Biochemist: The target is an L,D-transpeptidase catalytic domain-containing protein from Pseudomonadota: MRWILTGLFLLLVFPLPSRAAQDVWILIDTSEHRLSVMRKDKVLLTFDNVAIGRYGASRSRMRGDNQTPLGSFQISWVKQHDRFYRFYGINYPNREVADLALSEGRISRQVWENIMNAIESTGLSPQDTSLGGYIGIHGIGKGDQAVHSRFNWTNGCVALTNVQIDQLNPWVKLGTRVVIR

The starting design is a 69-residue minibinder: QREEFFERMRELFREFMEEKEDEFERNGFSDGEIYEALKEFFKENGYTEKQLLDFFFGFNGFDPFFRFQ

Structure prediction before any mutation:
């Protein structure tokens, strides 16, 4: 009689990527004060009542002018615990922003080279140039809800309510494309 | 203290919007023009821009990263 030892193999359950975040991108319409979660050309979810920089939006914003940058970006860092509740940082300034700034004489070639070299070597742009940085999508934290509902109040970030940023959170990951127009 | 301070500013903000909102829509004011008008209204009522920003952000407005934005 042969003894059959039935070894119990532990099944390694590899977590599957969240289906909510796959092939998703974010569209921010600054004139309509709207943020949409997109898959290809389909709108999956829309948030109204989005606030931007208190001096509006621009392709040519600079540090301290309190304008939201127009362009195509990616989520490059995330803080799930922030003074603005949650913060999803974008890769501003990116290559396109730096190229435009150089061509318009808003930064020197040295600043442009520093940005390009940082992106090349680290994958991250410097946040302390004259173009500014630390731009992202965030909640209002402890900010005033009435101000948020009626007024563009930020330094250049895109603000949602804390409830809305919670509803956005499952859709966002590092590398999520963000178009601000 | 802080809550009382913000309550007064919230009341002023409501007054500003009630007086000016239709004018802004009718005349197509830019975001910057609206903010400059709000700053002037708060200044006339004895509040600095720093106090206005503290009200917006819900804290003393002191964040080391604000200087980089």
């Amino acid at each position: 009689m042969r003894w059959i030892l039935t070894g119990l193999f532990l099944l390694l359950v590899f977590p599957l990527p969240s289906r909510a975040a796959q092939d998703v991108w974010i569209l921010i319409d600054t004139s309509e004060h709207r943020l949409s979660v997109m898959r290809k050309d389909k709108v999956l979810l829309t948030f109204d009542n989005v606030a931007i920089g208190r001096y509006g939006a621009s392709r040519s914003r600079m540090r301290g002018d309190n304008q939201t940058p127009l362009g195509s970006f990616q989520i490059s860092w995330v803080k799930q615990h922030d003074r603005f509740y949650r913060f999803y940082g974008i890769n501003y300034p990116n290559r396109e922003v730096a190229d435009l700034a150089l061509s318009e004489g808003r930064i020197s070639r040295q600043v442009w080279e520093n940005i390009m070299n940082a992106i090349e070597s680290t994958g991250l742009s410097p946040q302390d140039t004259s173009l500014g940085g630390y731009i992202g999508i965030h909640g209002i934290g402890k900010g005033d809800q009435a101000v948020h509902s009626r007024f563009n109040w930020t330094n250049g970030c895109v603000a949602l309510t804390n409830v809305q940023i919670d509803q956005l959170n499952p859709w966002v990951k590092l590398g999520t494309r963000v178009v601000i127009r | 203290q802080r809550e009382e301070f913000f309550e007064r500013m919230r009341e002023l903000f409501r007054e500003f919007m009630e007086e000016k909102e239709d004018e802004f829509e009718r005349n197509g004011f830019s975001d910057g023009e609206i903010y400059e008008a709000l700053k002037e209204f708060f200044k006339e009522n004895g509040y600095t821009e720093k106090q206005l920003l503290d009200f917006f952000f819900g804290f003393n407005g002191f964040d080391p990263f604000f200087r980089f934005q």

How does it sit?

Structural biologist: Every structure and effect on binding here is computed, not measured. I'll label target residues as such; all others are the binder's. F13, I34, Y35, L38, F55 and F56 surround target V147 and F151, flanked by salt bridges from R10 to target D144 and E21 to target R150. F57, F59 and F66 cover target F84, while the tail lies along target Y134.

Biochemist: With that as our template, what does R10Y/M17Q/L38R do?

Structural biologist: It is predicted to be very damaging. Y10 trades the salt bridge with target D144 for a hydrogen bond, and Q17 still meets target R150. R38 puts a charge against target F151, probably a poor substitute for leucine, and I34 leaves that ring.

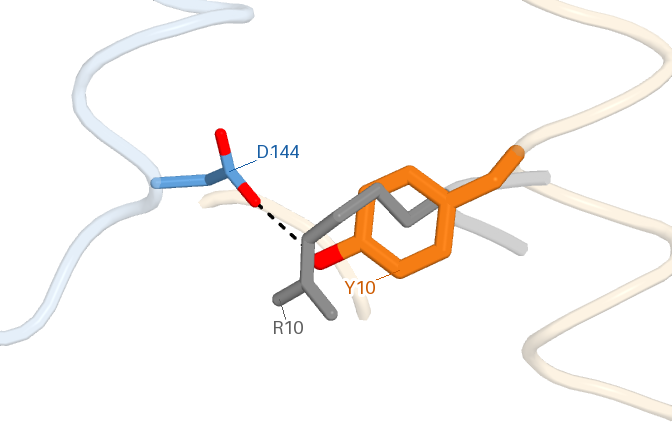
R10Y beside target D144, with the old side chain gray, the new one orange and the target blue. These views use one predicted model apiece and draw its polar contacts as dashes; the discussion ignores those that don't recur across predictions.

Biochemist: And F57H/F65M/R67K?

Structural biologist: This candidate ranks higher and becomes the template. H57 stays against target F84 and W153, adding a backbone hydrogen bond to target G143. Flexible M65 reaches target F87 as well as Y134, while position 67 remains peripheral. Either gain could contribute.

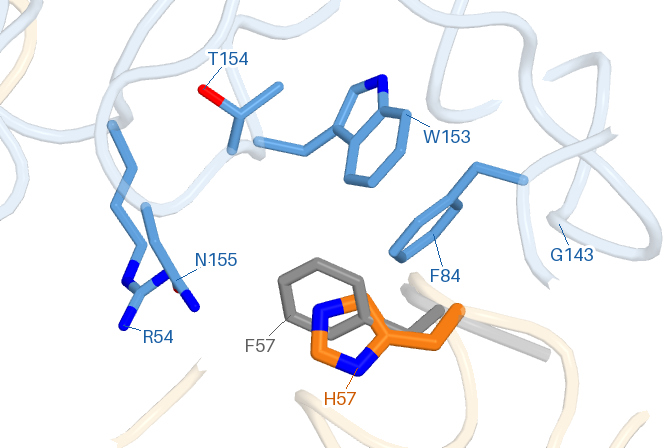
F57H with target F84, G143 and W153.

Biochemist: What about E18D/L38M/F68Y?

Structural biologist: The modelled interaction gets stronger, so these carry forward. E18 had no steady partner, but D18 forms a salt bridge with target R150, a plausible source of the gain. M38 and Y68 preserve their predecessors' contacts.

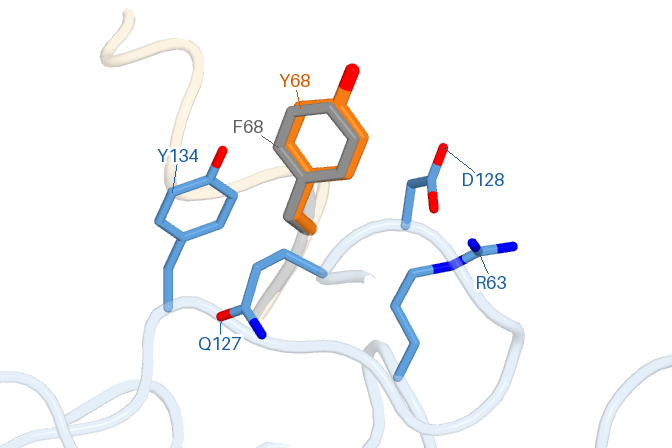
F68Y beside target D128 and Y134.

Biochemist: How does R10H/M17F/D31N fare?

Structural biologist: It ranks about level, leaving the template unchanged. N31 gains hydrogen bonds to the target backbone at R54 and N152, and F17 stays against target R150. Losing the salt bridges from positions 10 and 18 may offset the new bonds.

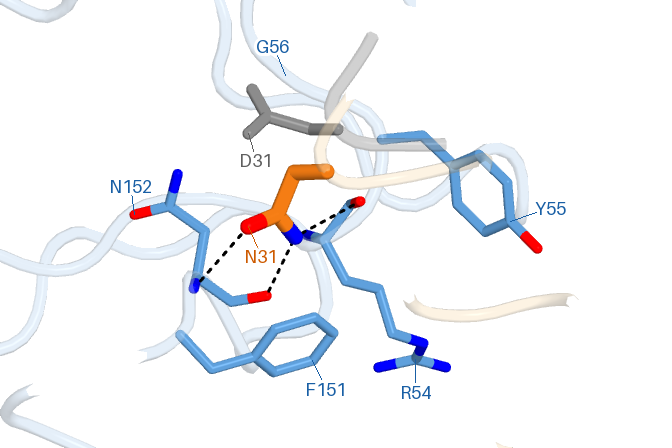
D31N with target R54, F151 and N152.

Biochemist: What happens with R14V/L53D/F56L?

Structural biologist: It is predicted to weaken binding. D53 gains a salt bridge with target R54, but L56 misses target W153, which phenylalanine reached. Charge pairing may not repay the lost nonpolar surface. Position 14 only grazes the target either way.

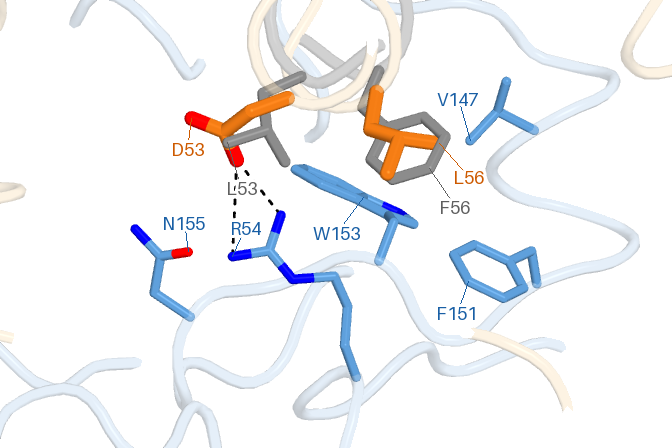
F56L and L53D among target R54, V147, F151 and W153.

Biochemist: And the combination R10H/R14V/D31N?

Structural biologist: The calculation favors it, making it the template. H10 replaces the salt bridge to target D144 with a hydrogen bond. N31 bonds to the target backbone again, this time also holding the side chain of target N152. Unlike the M17F version, this candidate retains D18's salt bridge, which may explain the difference.

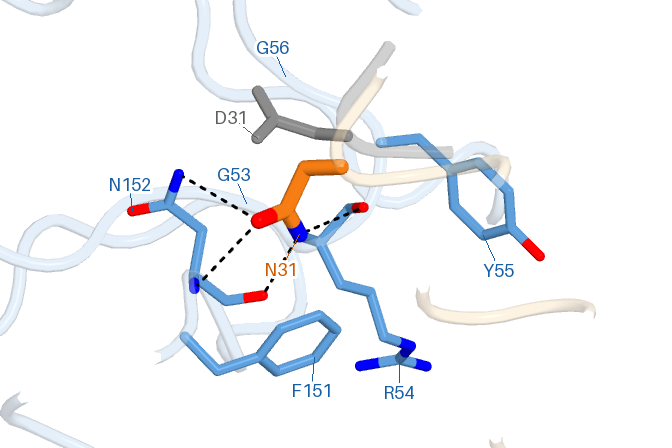
D31N beside target R54, Y55, F151 and N152.

Biochemist: What of F13M/E21D/M38F?

Structural biologist: It ranks far lower. D21 and F38 keep their partners, but target R150 loses contact with position 13 and its salt bridge to D18. N31 also lets go of target R54 and F151, suggesting that the whole patch is disturbed.

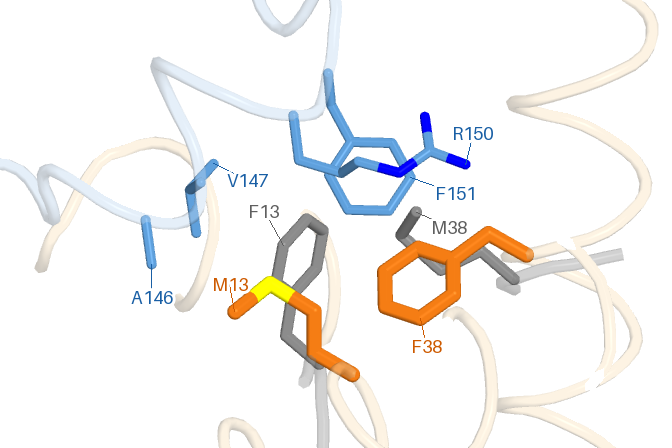
F13M and M38F with target A146, V147, R150 and F151.

Biochemist: How about I34L/L53I/F62Y?

Structural biologist: These mutations are predicted to be tolerated, with no clear change, and aren't adopted. L34 still touches target F151, I53 meets target R54, and Y62 remains marginal. Similar side chains apparently do similar jobs here.

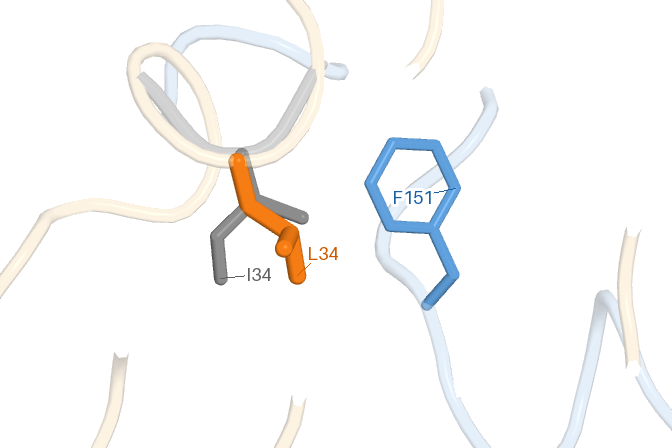
I34L beside target F151.

Biochemist: What do the tryptophans in F13W/F55W/F66W do?

Structural biologist: The modelled interaction gets weaker. W55 keeps the same neighbours, but W13 loses target F151 and W66 leaves target F84. The larger rings may not fit where phenylalanine does.

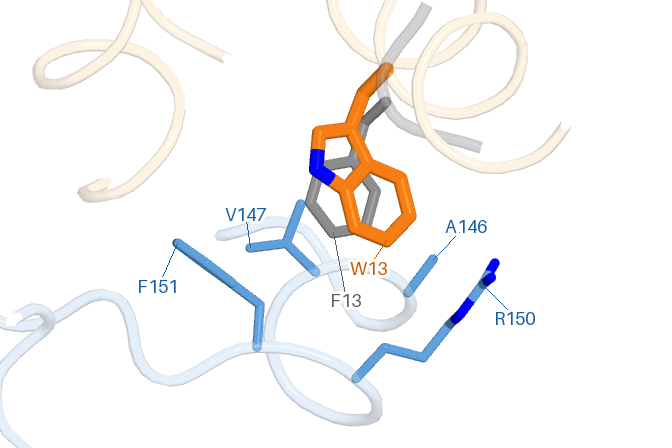
F13W among target A146, V147, R150 and F151.

Biochemist: And H10N/F55M/F62R?

Structural biologist: It is strongly disfavored, and the contacts don't explain why. N10 still bonds to target D144, M55 keeps its partners and adds a backbone hydrogen bond, and position 62 loses only a glancing touch.

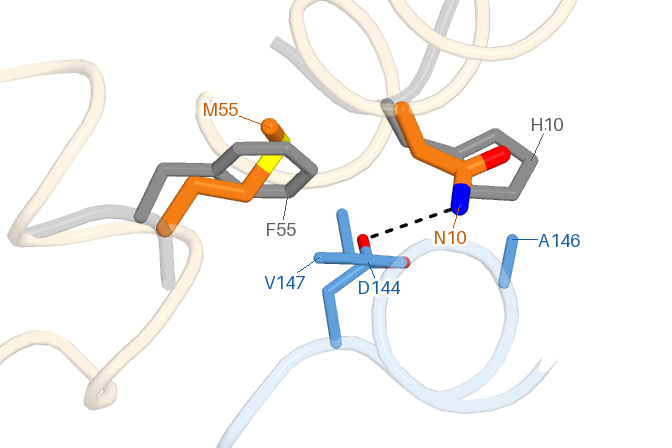
F55M and H10N near target D144, A146 and V147.

Biochemist: What does H10I/E36M/F59V give?

Structural biologist: A much lower rank, with no reliable placement of the binder. The new side chains cannot reproduce the hydrogen bonds to target D144 and Y55, and valine offers target R83 and F84 less surface, but those explanations are conjecture.

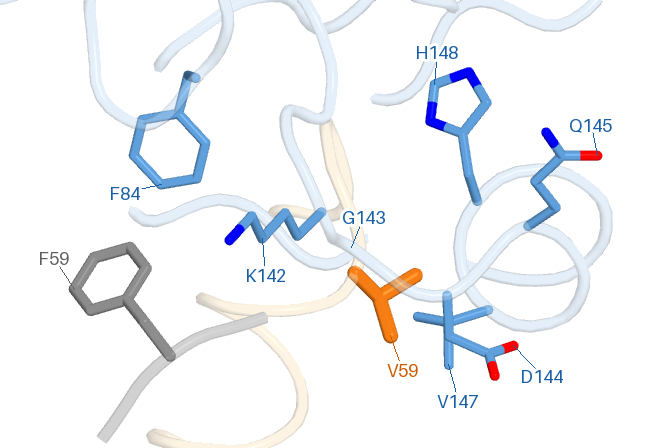
F59V overlaid on the template's pose, with target F84, G143, D144 and V147.

Biochemist: And N31L/F59P/Q69F?

Structural biologist: Predicted binding is far weaker, and the pose is too uncertain to read. The mutations remove two hydrogen-bonding amides and the ring beside target F84; any of these might matter.

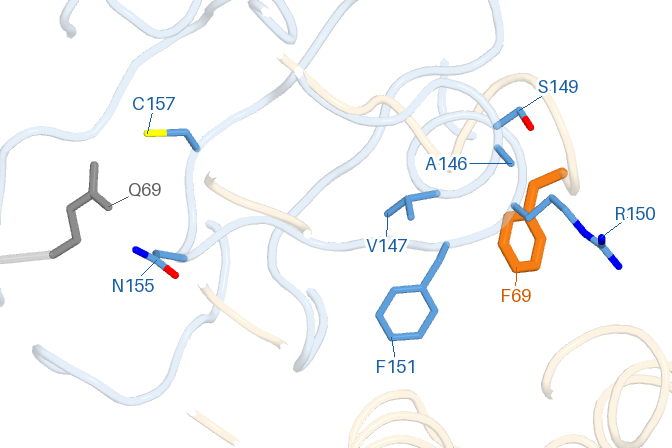
Q69F overlaid on the template's pose, with target F151, N155 and C157.

Biochemist: Where does F13M/E21K/Q69M land?

Structural biologist: It ranks far below the template. M13 retains only target V147, and reversing the charge at 21 removes a salt bridge to target R150. M69 loses glutamine's hydrogen bonds to target Y134 and N155. All three are plausible costs.

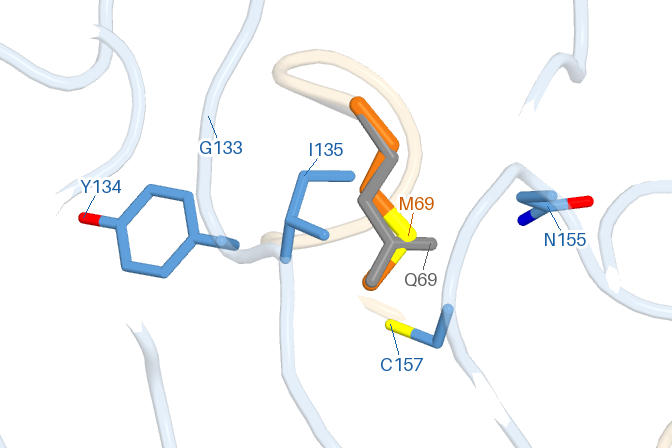
Q69M beside target Y134, I135 and N155.

Biochemist: What about F55L/D63L/F66W?

Structural biologist: It is predicted to be highly damaging. L55 loses target D144, W66 again leaves target F84, and M65 slips off target F87. Position 63 stays marginal, so lost packing seems the likelier cause.

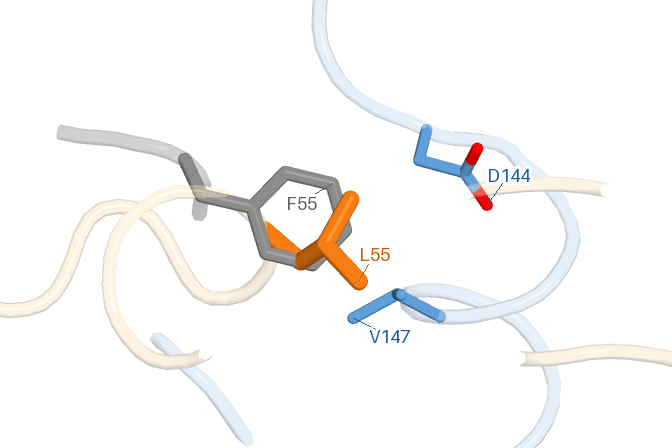
F55L with target D144 and V147.

Biochemist: How does E21D/N31E/F59Y compare?

Structural biologist: The calculation strongly disfavors it. E31 forms a salt bridge with target R54 but gives up the bond to its backbone, and Y59 loses target F84. D21 still pairs with target R150, while F13 and D18 disengage from it. New hydrogen bonds elsewhere apparently cannot compensate.

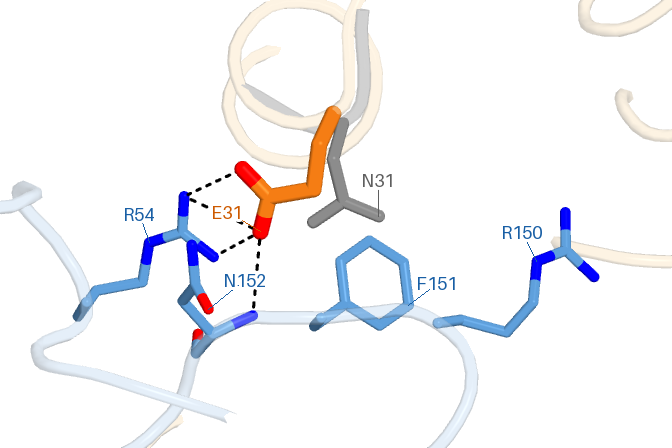
N31E near target R54, F151 and N152, with the old binder overlaid on the new pose.

Biochemist: And M17L/N31E/L53D?

Structural biologist: That ranks lower. L17 stays against target R150 and D53 pairs with target R54, but E31 makes none of asparagine's hydrogen bonds. A longer, charged side chain may suit this target loop poorly.

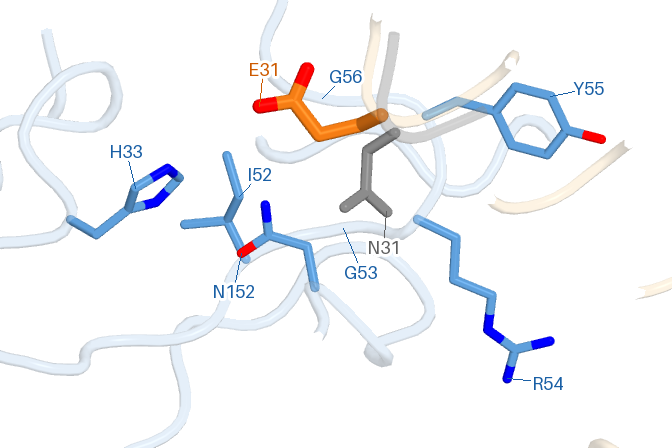
N31E beside target Y55, G56 and N152.

Biochemist: What follows from K39S/L53I/F55Q?

Structural biologist: The modelled interaction gets much weaker. Q55 hydrogen-bonds to target D144 but abandons target V147. Since K39 was peripheral and L53I appeared in a tolerated candidate, losing the ring is the leading suspect, though it isn't isolated.

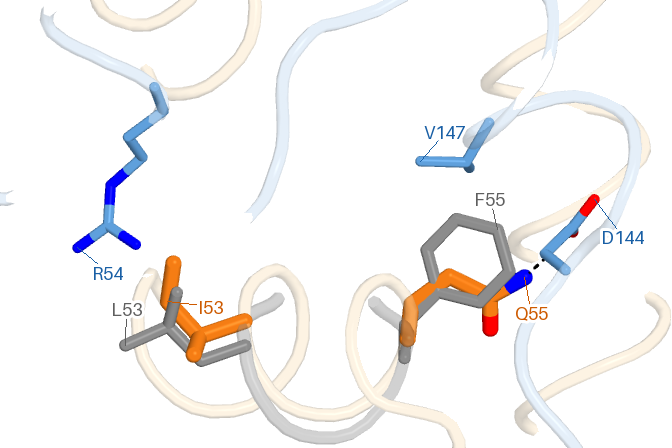
F55Q and L53I with target R54, D144 and V147.

Biochemist: And Y35F/M65Q/Q69R?

Structural biologist: It is predicted to weaken binding. F35 keeps tyrosine's contacts, but Q65 loses target F87 and Y134. R69 leaves target Y134 to pair with target D82, coming close to the like charge of target K79. Y68 also loses its backbone bond, suggesting a displaced tail.

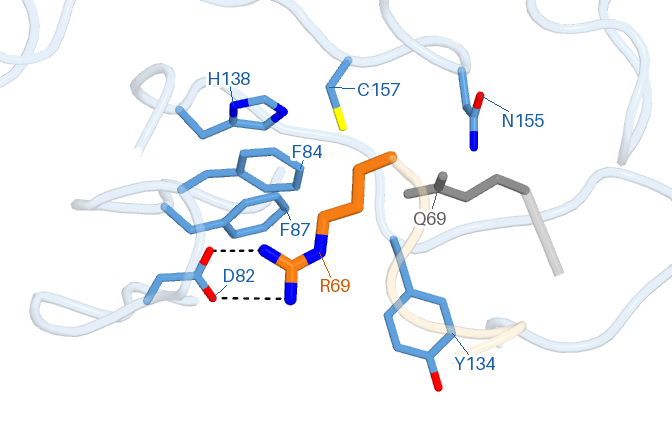
Q69R near target D82, F84, Y134 and N155, with the old binder overlaid on the new pose.

Biochemist: Which design comes out best overall?

Structural biologist: The one carrying R10H/R14V/E18D/D31N/L38M/F57H/F65M/R67K/F68Y, which ranks far above the start and has a confidently predicted interface: QREEFFERMHELFVEFMDEKEDEFERNGFSNGEIYEAMKEFFKENGYTEKQLLDFFHGFNGFDPMFKYQ

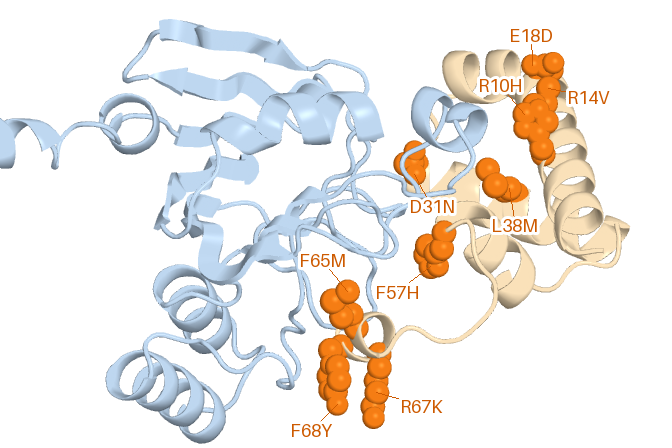
The whole complex, with the target pale blue, the binder pale orange and side chains that differ from the start as orange spheres.

Biochemist: So what does this target want from a binder?

Structural biologist: The predictions favor a hydrophobic cover over target V147, F151 and W153: phenylalanines at 13, 55 and 56, supported by an aromatic at 35 and nonpolar, nonaromatic chains at 34 and 38. Around it, they favor acids at 18 and 21 for target R150, histidine at 10 for target D144, and asparagine at 31 for target R54 and N152. Toward the tail, H57, F59 and F66 cover target F84, M65 and Y68 meet target Y134, and Q69 adds hydrogen bonds.

Because mutations came in groups, individual preferences are inferences. Still, the predictions argue against resizing the central phenylalanines, putting positive charge at 21 or 38, or replacing N31, F59 or Q69. They also discourage giving up close packing or hydrogen bonds to gain a salt bridge.